# Designing a helical minibinder for TsaE

The target is TsaE from Alphaproteobacteria, a protein involved in making the tRNA modification threonylcarbamoyladenosine.

Target sequence: MTGTTLACTLYSPAQTCDVARALAPRLGAGDVILVSGDVGAGKTHFARCLIQARLIAPEDVPSPTYTLVQTYPVPDGEVWHADLYRVTGPSEIIELGLTDAFDAAICLVEWPDRLGDLAPENALWLDLAMTDRPEMRRMTLRWRDPRWASRLEGLCDG

Starting binder sequence: LSDRELERIYEALIEATWARADEIQERQLEVSERAQARIAELRREGASEEAIEEVMREMRRRVGILKREQAEAFDQLAVYKFLLKRVRRRM

The two are predicted to dock like this:
Amino acid sequence: MTGTTLACTLYSPAQTCDVARALAPRLGAGDVILVSGDVGAGKTHFARCLIQARLIAPEDVPSPTYTLVQTYPVPDGEVWHADLYRVTGPSEIIELGLTDAFDAAICLVEWPDRLGDLAPENALWLDLAMTDRPEMRRMTLRWRDPRWASRLEGLCDG
Amino acid sequence: LSDRELERIYEALIEATWARADEIQERQLEVSERAQARIAELRREGASEEAIEEVMREMRRRVGILKREQAEAFDQLAVYKFLLKRVRRRM
Repeated sequence: MTGTTLACTLYSPAQTCDVARALAPRLGAGDVILVSGDVGAGKTHFARCLIQARLIAPEDVPSPTYTLVQTYPVPDGEVWHADLYRVTGPSEIIELGLTDAFDAAICLVEWPDRLGDLAPENALWLDLAMTDRPEMRRMTLRWRDPRWASRLEGLCDG
Repeated sequence: LSDRELERIYEALIEATWARADEIQERQLEVSERAQARIAELRREGASEEAIEEVMREMRRRVGILKREQAEAFDQLAVYKFLLKRVRRRM
């Protein structure tokens, strides 16, 4: 069984945000996005735009690098934003409640390699890569769970 | 060395190793930013696409080295945290 992939070019930080905003309303409890990519490629920017699109009222969406996890109540549940850079073992991930959140919330996880075997099989893998143009990024999406095909339809139409 | 002295040593090594991992992360950003600045210069000068590709190739090579060095720092952290836990159990 092979997964499915989708790739698109984002020509500016505004387009990164537009894609995040377009994806946000298509997500629900149990959806996990594992965000990886080059340092400075816009991973946190993508996550912030997505979270802000789900919020009832505007609020700050600070980076969770030092707090590890930030949670945001939204009309239909919660969004969890995690940055696992400082995590060194699976017990920390479990103690944060993140594995339980995979089944119950929308989760955006930066530095997902830290998850190892804890990574949900139904997750969407999202990678942002630098290109030869300073504002341009290559976004690559990879999944195995068929839920993502409909959620991603038309997302990367250019 | 006493357990109390070992505890202090492992705590210091963990702190120093995180500082090294953070520095490597910052270095990755610097390498990427310098490459982008260089590409912008080359484009203003009318340089070939081959010259731009070479800058990107070199950037990726340098970032790859830094990622491997950072992975080594993470491995060290795991070891030091294991050793610290063992010492604290004895205390």

The site is mostly loops, around the target's Asp38, Tyr85 and Asp132, with nearby helices supplying Glu92 and Arg114. The 91-residue minibinder meets it with two helices. All structures and outcomes here come from computation, and none has been checked by experiment.

Each trial makes one or more swaps in the binder and is compared with the working design, the best one up to that point.

## The Asp132 loop and the binder's helices

Q: What does Gln36Asn + Glu49Arg + Met56Leu do? Gln36 hydrogen-bonds to the backbone of the target's Thr131 and rests against its Pro134. Glu49 lies near the like-charged target Asp132, and Met56 touches target Thr131 and Asp132.

A: Predicted affinity falls, so the starting binder remains the working design. Asn36 bonds to the backbone of target Pro134 instead, Leu56 shifts toward target Met130, and Arg49 only grazes Asp132. The binder's Arg43 also loses its salt bridge to Asp132. These disturbances may outweigh any relief of charge repulsion, though no single swap can be blamed.

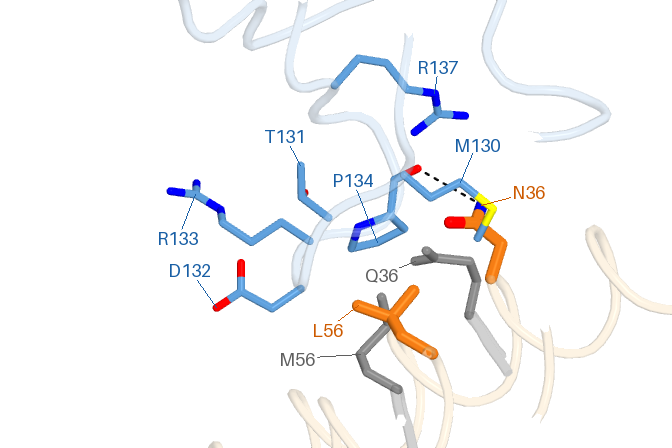
Gln36Asn and Met56Leu beside target Met130 through Pro134, with old side chains in gray, new ones in orange and target residues in blue. Only one of the repeated predictions is pictured each time, with dashes for its possible hydrogen bonds; a bond that most other predictions lack is treated as absent in the text.

Q: How does Asp75Gly fare? Asp75, in the second helix, makes no lasting contact with the target.

A: The swap is predicted to be deleterious. Gly75 makes no contact either, but the binder's Lys67 loses its salt bridge to target Asp38. Glycine tends to loosen helices, which could explain an effect at this distance.

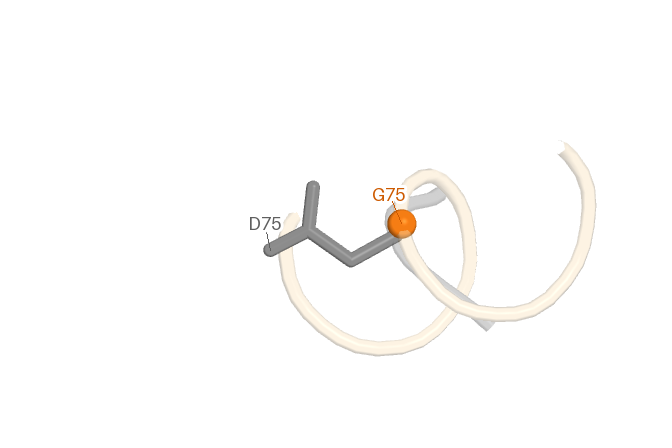
Asp75Gly, with no target residue close enough to be drawn.

Q: What happens with Ala21Leu? Ala21, in the first helix, forms a backbone hydrogen bond with the target's Tyr85.

A: Predicted affinity falls sharply, and the binder can no longer be placed reliably on the target. A backbone bond needs a close approach, and the bulkier leucine probably crowds out the tyrosine.

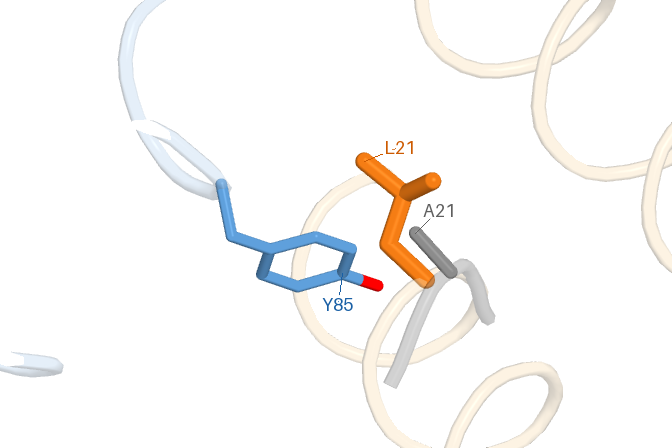
Ala21Leu next to target Tyr85.

Q: Does Arg8Ala matter? Arg8 sits early in the first helix, without a consistent target contact.

A: It is predicted to be neutral and is not kept. Ala8 is likewise out of contact, and alanine suits a helix, so there is probably little to disturb.

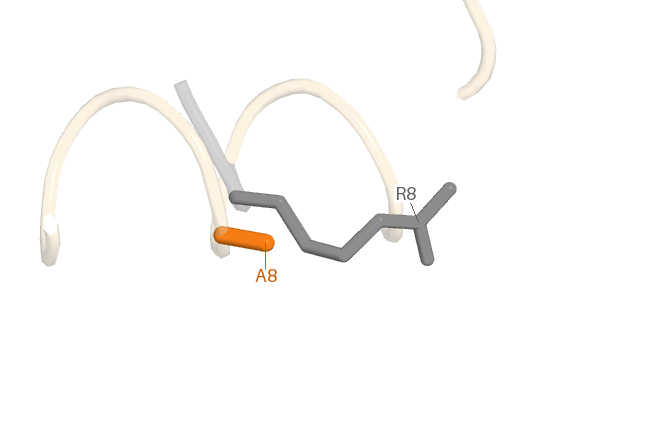
Arg8Ala, with no target residue within drawing range.

## Along the first helix

Q: What comes of Trp18Phe + Ile39Val + Met56Arg? Trp18 lies against the target's Tyr85, Arg86 and Thr88. At the other end of the site, Ile39 touches target Asp132, and Met56 touches both it and Thr131.

A: This variant comes out far behind in the prediction, with no dependable bound structure. Shrinking Ile39 and putting a charge at position 56 might undermine the packing around target Asp132, but the swaps are not tested separately.

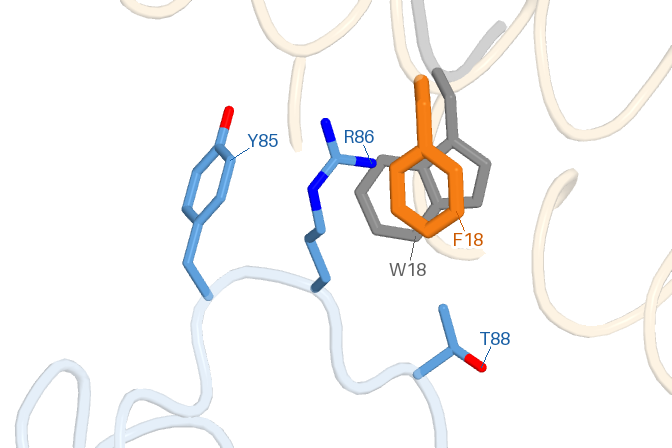
Trp18Phe near target Tyr85, Arg86 and Thr88.

Q: And Trp18Phe + Ser32Trp + Ile52Val? Trp18 again starts against target Tyr85, Arg86 and Thr88. Ser32 has no stable partner on the target, and Ile52, in the second helix, leans on target Asp132.

A: Predicted affinity rises, and all three swaps enter the working design. Trp32 reaches the target's Asp38, Met130 and Thr131, while Phe18 keeps only Arg86 and Val52 just brushes Asp132. The binder's Lys81 gains a hydrogen bond to the backbone of target Arg86, although a few contacts elsewhere are lost.

A large ring filling space that serine leaves empty is a plausible reason, but the credit belongs to the set. Phe18 is evidently tolerated here, which points suspicion in the previous trial toward the other swaps.

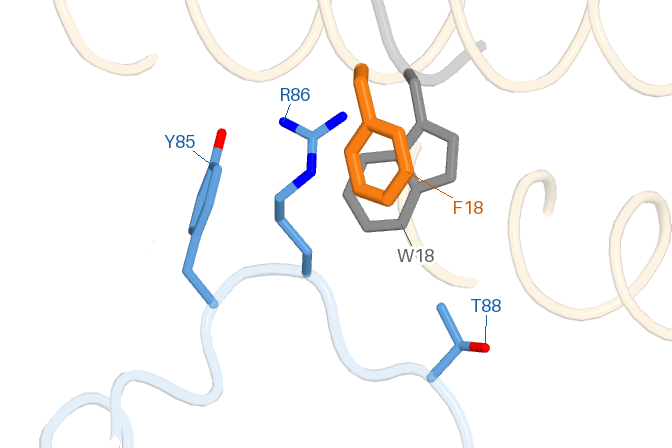
Trp18Phe alongside target Tyr85, Arg86 and Thr88.

Q: What is the effect of Leu1Pro? Leu1, at the binder's N-terminus, does not engage the target.

A: Predicted affinity holds about level, and leucine stays. Pro1 makes no contact, and a proline ahead of the helix probably strains little. The binder's Asp22 loses its backbone hydrogen bond to target Tyr85, at no evident cost.

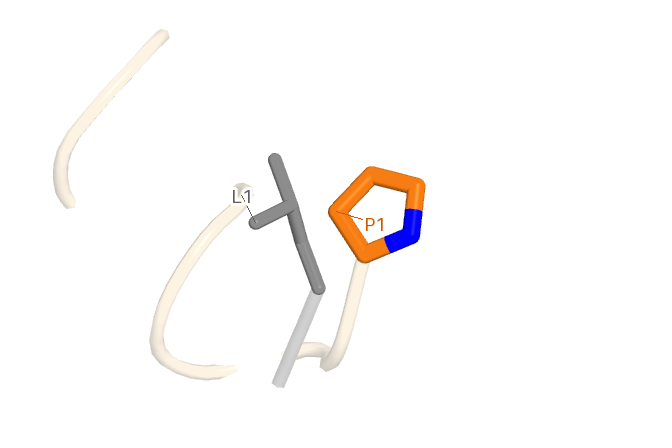
Leu1Pro, with no target residue near enough to show.

Q: Where does Phe18Leu + Gln25Glu + Gln36Pro lead? Phe18 touches the target's Arg86, and Gln25 its Val39 and Tyr85. Gln36 bonds to the backbone of target Thr131 and contacts Pro134.

A: The combination is predicted to diminish binding severely, and the modelled placement becomes unreliable. Proline cannot make glutamine's side-chain hydrogen bond and may kink the helix. Losing the ring at 18 or adding a charge beside target Val39 could also contribute.

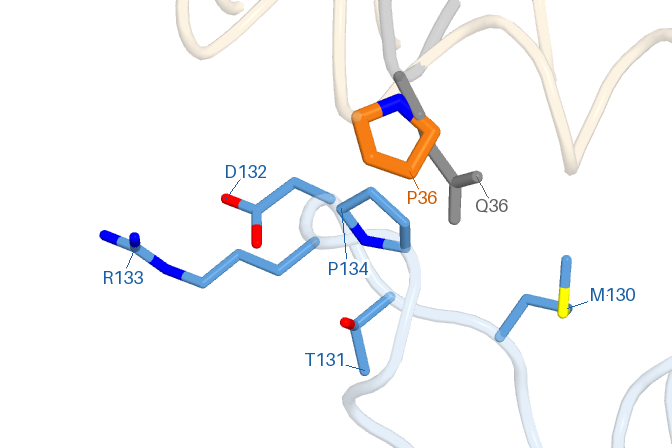
Gln36Pro, laid onto the earlier design's pose, near target Thr131 and Pro134.

## The middle of the site and its flanks

Q: How does Asp22Leu + Leu29Phe + Phe74Leu compare? Asp22 hydrogen-bonds to the target's Tyr85, and Leu29 skims its Val39 and Gly40. Phe74 nestles among target Tyr85, Arg86, Thr88 and Arg114.

A: Predicted affinity falls steeply, leaving no trustworthy arrangement to inspect. Leucine offers neither aspartate's hydrogen-bonding side chain nor phenylalanine's flat face, so the hold around target Tyr85 may weaken from both helices. Phe29 could add crowding.

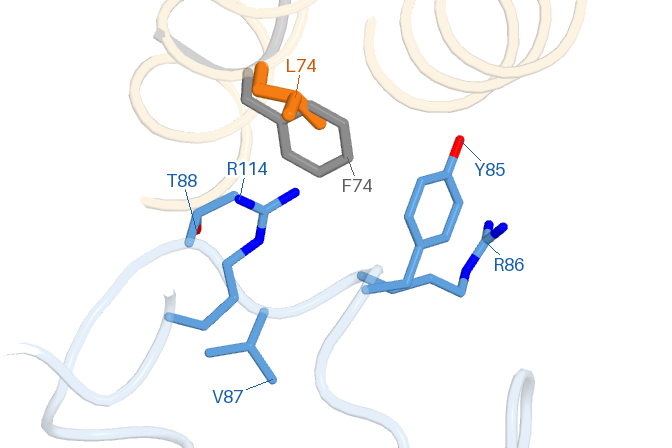
Phe74Leu, overlaid on the earlier design's pose, among target Tyr85, Arg86, Thr88 and Arg114.

Q: What does Gln36Thr do on its own? Gln36 reaches the backbone of target Thr131 with a hydrogen bond and sits against Pro134.

A: It is predicted to be strongly deleterious. Thr36 still touches target Pro134 but loses the bond, and the binder's Trp32 loses contact with Thr131. New contacts from the binder's Arg43 and Met56 do not compensate. Glutamine's reach seems to matter, since the shorter asparagine also misses this bond in the first trial.

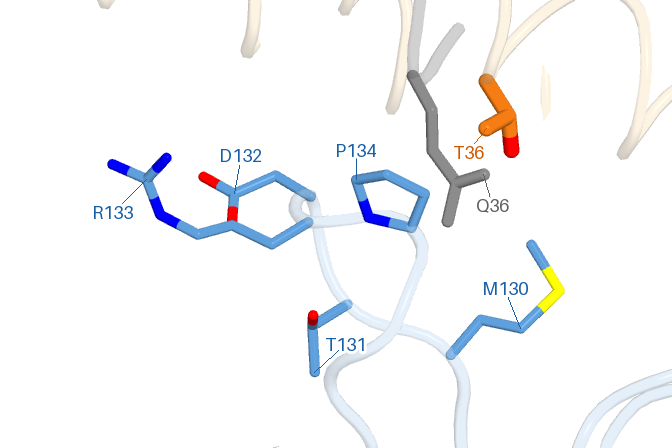
Gln36Thr beside target Thr131 and Pro134.

Q: What about Trp32Arg + Leu77Ala + Lys85Arg? Trp32 covers the target's Asp38, Met130 and Thr131. Leu77 lightly touches target Thr88, and Lys85 just reaches target Ser91 and Glu95.

A: The set is predicted to be neutral, so the working design is unchanged. Arg32 keeps contact with target Asp38 and Met130 and forms a salt bridge with Asp38, while Ala77 and Arg85 remain peripheral. The binder's Glu15 now pairs with target Arg86, and its Ala78 meets target Thr88. Arginine may partly stand in for tryptophan, though gains and losses among the swaps could be cancelling.

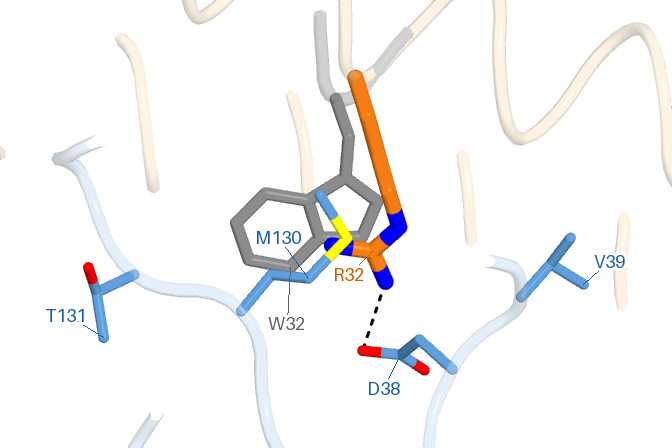
Trp32Arg near target Asp38, Met130 and Thr131.

Q: How does Phe18Trp + Arg43Phe + Phe74Tyr turn out? Phe18 rests on target Arg86, and Phe74 on target Tyr85, Arg86, Thr88 and Arg114. Arg43 forms a salt bridge with target Asp132, close to the like-charged Arg133.

A: It comes out well behind in the prediction. Trp18 regains its original contacts, but Phe43 trades the salt bridge for packing against target Arg133. Tyr74 bonds to the backbone of target Tyr85 while losing Arg86 and Thr88. The missing charge pair and the added hydroxyl are both plausible causes.

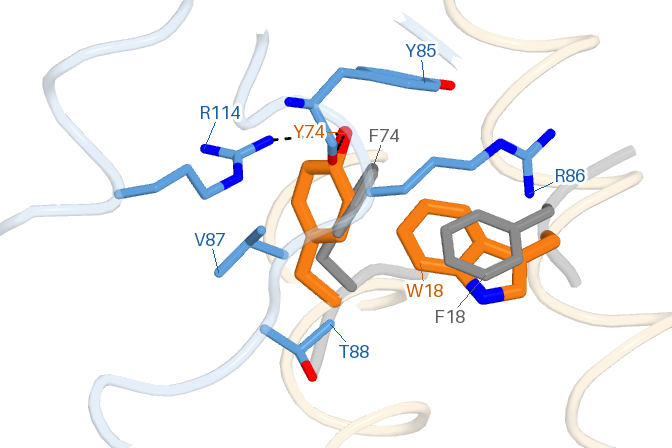
Phe74Tyr and Phe18Trp around target Tyr85, Arg86, Thr88 and Arg114.

## The Thr88 edge and the binder's C-terminal end

Q: What follows from Lys81Glu? Lys81 hydrogen-bonds to the backbone of the target's Arg86, lies along its Thr88 and forms a salt bridge with its Glu92.

A: Predicted affinity falls a long way, and no convincing complex emerges. Glutamate probably repels target Glu92, and it cannot donate a hydrogen bond to a backbone carbonyl as lysine can.

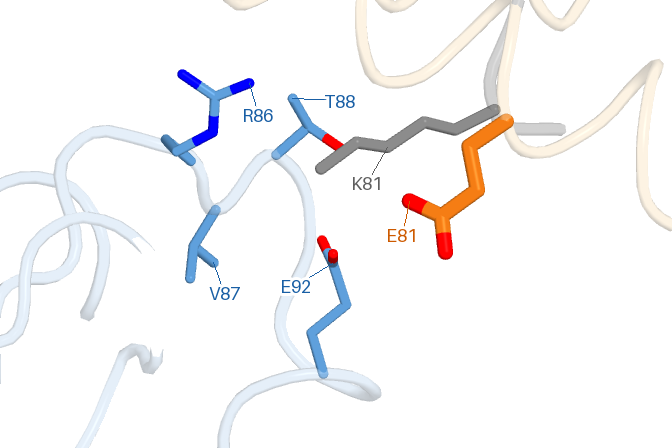
Lys81Glu, placed on the earlier design's pose, near target Arg86, Thr88 and Glu92.

Q: Does Met91Gln change anything? Met91, the binder's C-terminal residue, has no regular contact with the target.

A: The prediction is essentially unchanged, and methionine is retained. Gln91 also stays off the target, so the chemistry of this terminus seems to matter little.

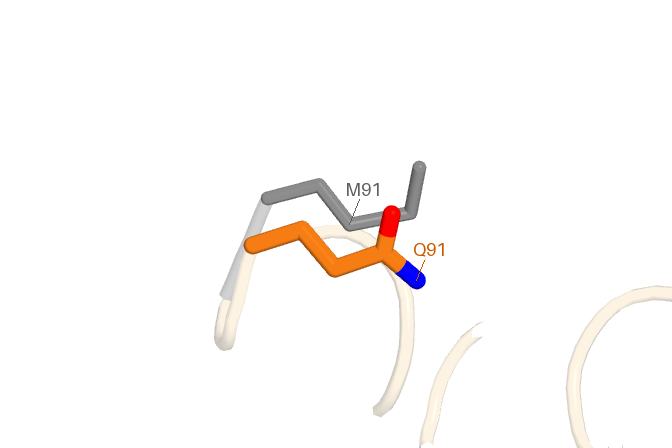
Met91Gln, with no target residue close enough to appear.

Q: What results from Leu29Glu + Trp32Ile + Lys81Gln? Leu29 grazes the target's Val39 and Gly40, and Trp32 spans its Asp38, Met130 and Thr131. Lys81 engages target Arg86, Thr88 and Glu92.

A: These swaps are predicted to diminish binding greatly, and the binder's position becomes uncertain. Gln81 cannot form the salt bridge, Ile32 has less reach, and Glu29 brings a negative charge toward the loop bearing target Asp38. Any of these might be responsible.

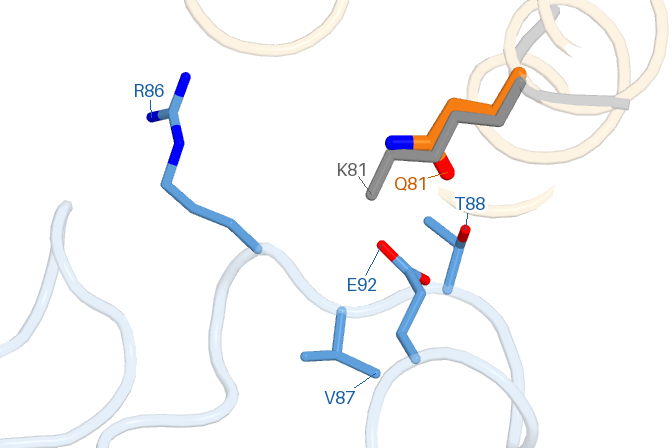
Lys81Gln, set on the earlier design's pose, beside target Arg86, Thr88 and Glu92.

Q: How does Phe74Gln + Lys81Ile + Lys85Arg perform? Phe74 contacts target Tyr85, Arg86, Thr88 and Arg114. Lys81 bonds with target Arg86 and Glu92 and touches Thr88, while Lys85 brushes target Ser91 and Glu95.

A: The variant comes out far behind in the prediction. Gln74 bonds to the backbone of target Tyr85 but keeps its packing only with Arg114. Ile81 retains just target Thr88, and Arg85 stays marginal. Losing the ring and the charge at 81 is the likely cost, consistent with the other swaps at those positions.

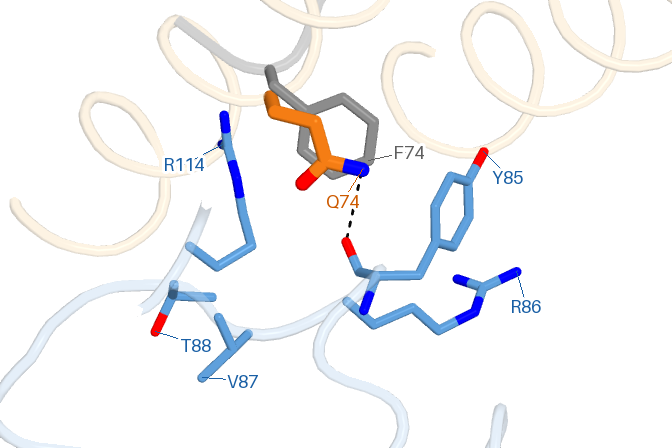
Phe74Gln amid target Tyr85, Arg86, Thr88 and Arg114.

Q: What does Leu77Ala do alone? Leu77, in the second helix, makes only glancing contact with the target's Thr88.

A: It is predicted to be beneficial and joins the working design. Ala77 still only grazes Thr88, but the binder's Ala78 now settles against that residue, its Phe74 reaches target Trp111, and its Glu15 forms a salt bridge with target Arg86. The smaller side chain may let the helices seat more snugly. The Glu15 and Ala78 contacts also appear in the earlier neutral set containing this swap, where the other changes may mask its benefit.

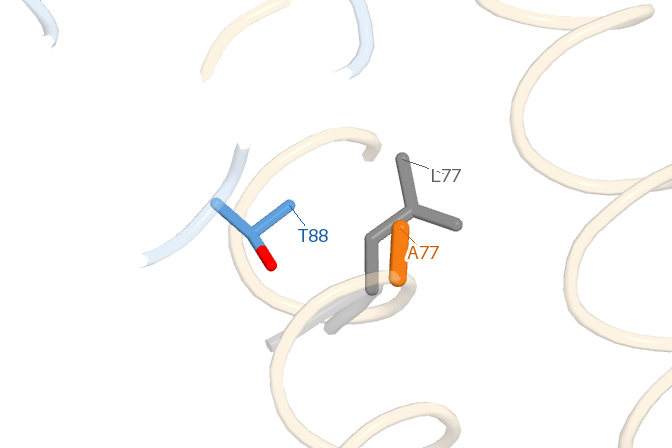
Leu77Ala next to target Thr88.

## What TsaE wants from a binder

The best design carries Trp18Phe + Ser32Trp + Ile52Val + Leu77Ala. It comes out far ahead of the starting binder in the prediction, with a confidently modelled interface.

Final binder sequence: LSDRELERIYEALIEATFARADEIQERQLEVWERAQARIAELRREGASEEAVEEVMREMRRRVGILKREQAEAFDQAAVYKFLLKRVRRRM

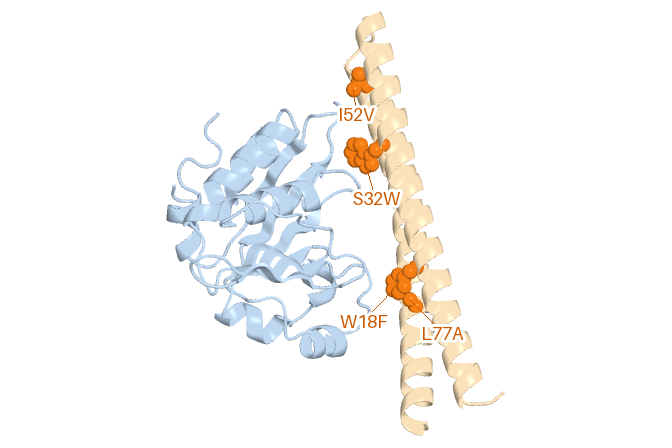
The whole final complex, with the target in pale blue, the binder in pale orange and side chains that differ from the start as orange spheres.

Single swaps give the clearest guidance. The predictions favor a small Ala21 beside target Tyr85, a long, polar Gln36 reaching the backbone of target Thr131, and a positive Lys81 facing target Glu92. They also prefer alanine to leucine at binder position 77.

Combined swaps suggest, less firmly, keeping Phe74 against target Tyr85 and Arg114, Asp22 bonded to Tyr85, and Arg43 paired with target Asp132. A large side chain at binder position 32, tryptophan or possibly arginine, seems to suit the space by target Asp38 and Met130. The binder's Glu15 and Lys67 supply salt bridges to target Arg86 and Asp38, though neither is tested directly.

The predictions argue against bulk at binder position 21, shorter side chains at 36, a negative charge at 81 and glycine at 75. Replacing Phe74 also looks risky, even when the substitute gains a hydrogen bond, whereas the swaps tried at 1, 8 and 91 leave predicted affinity about where it is.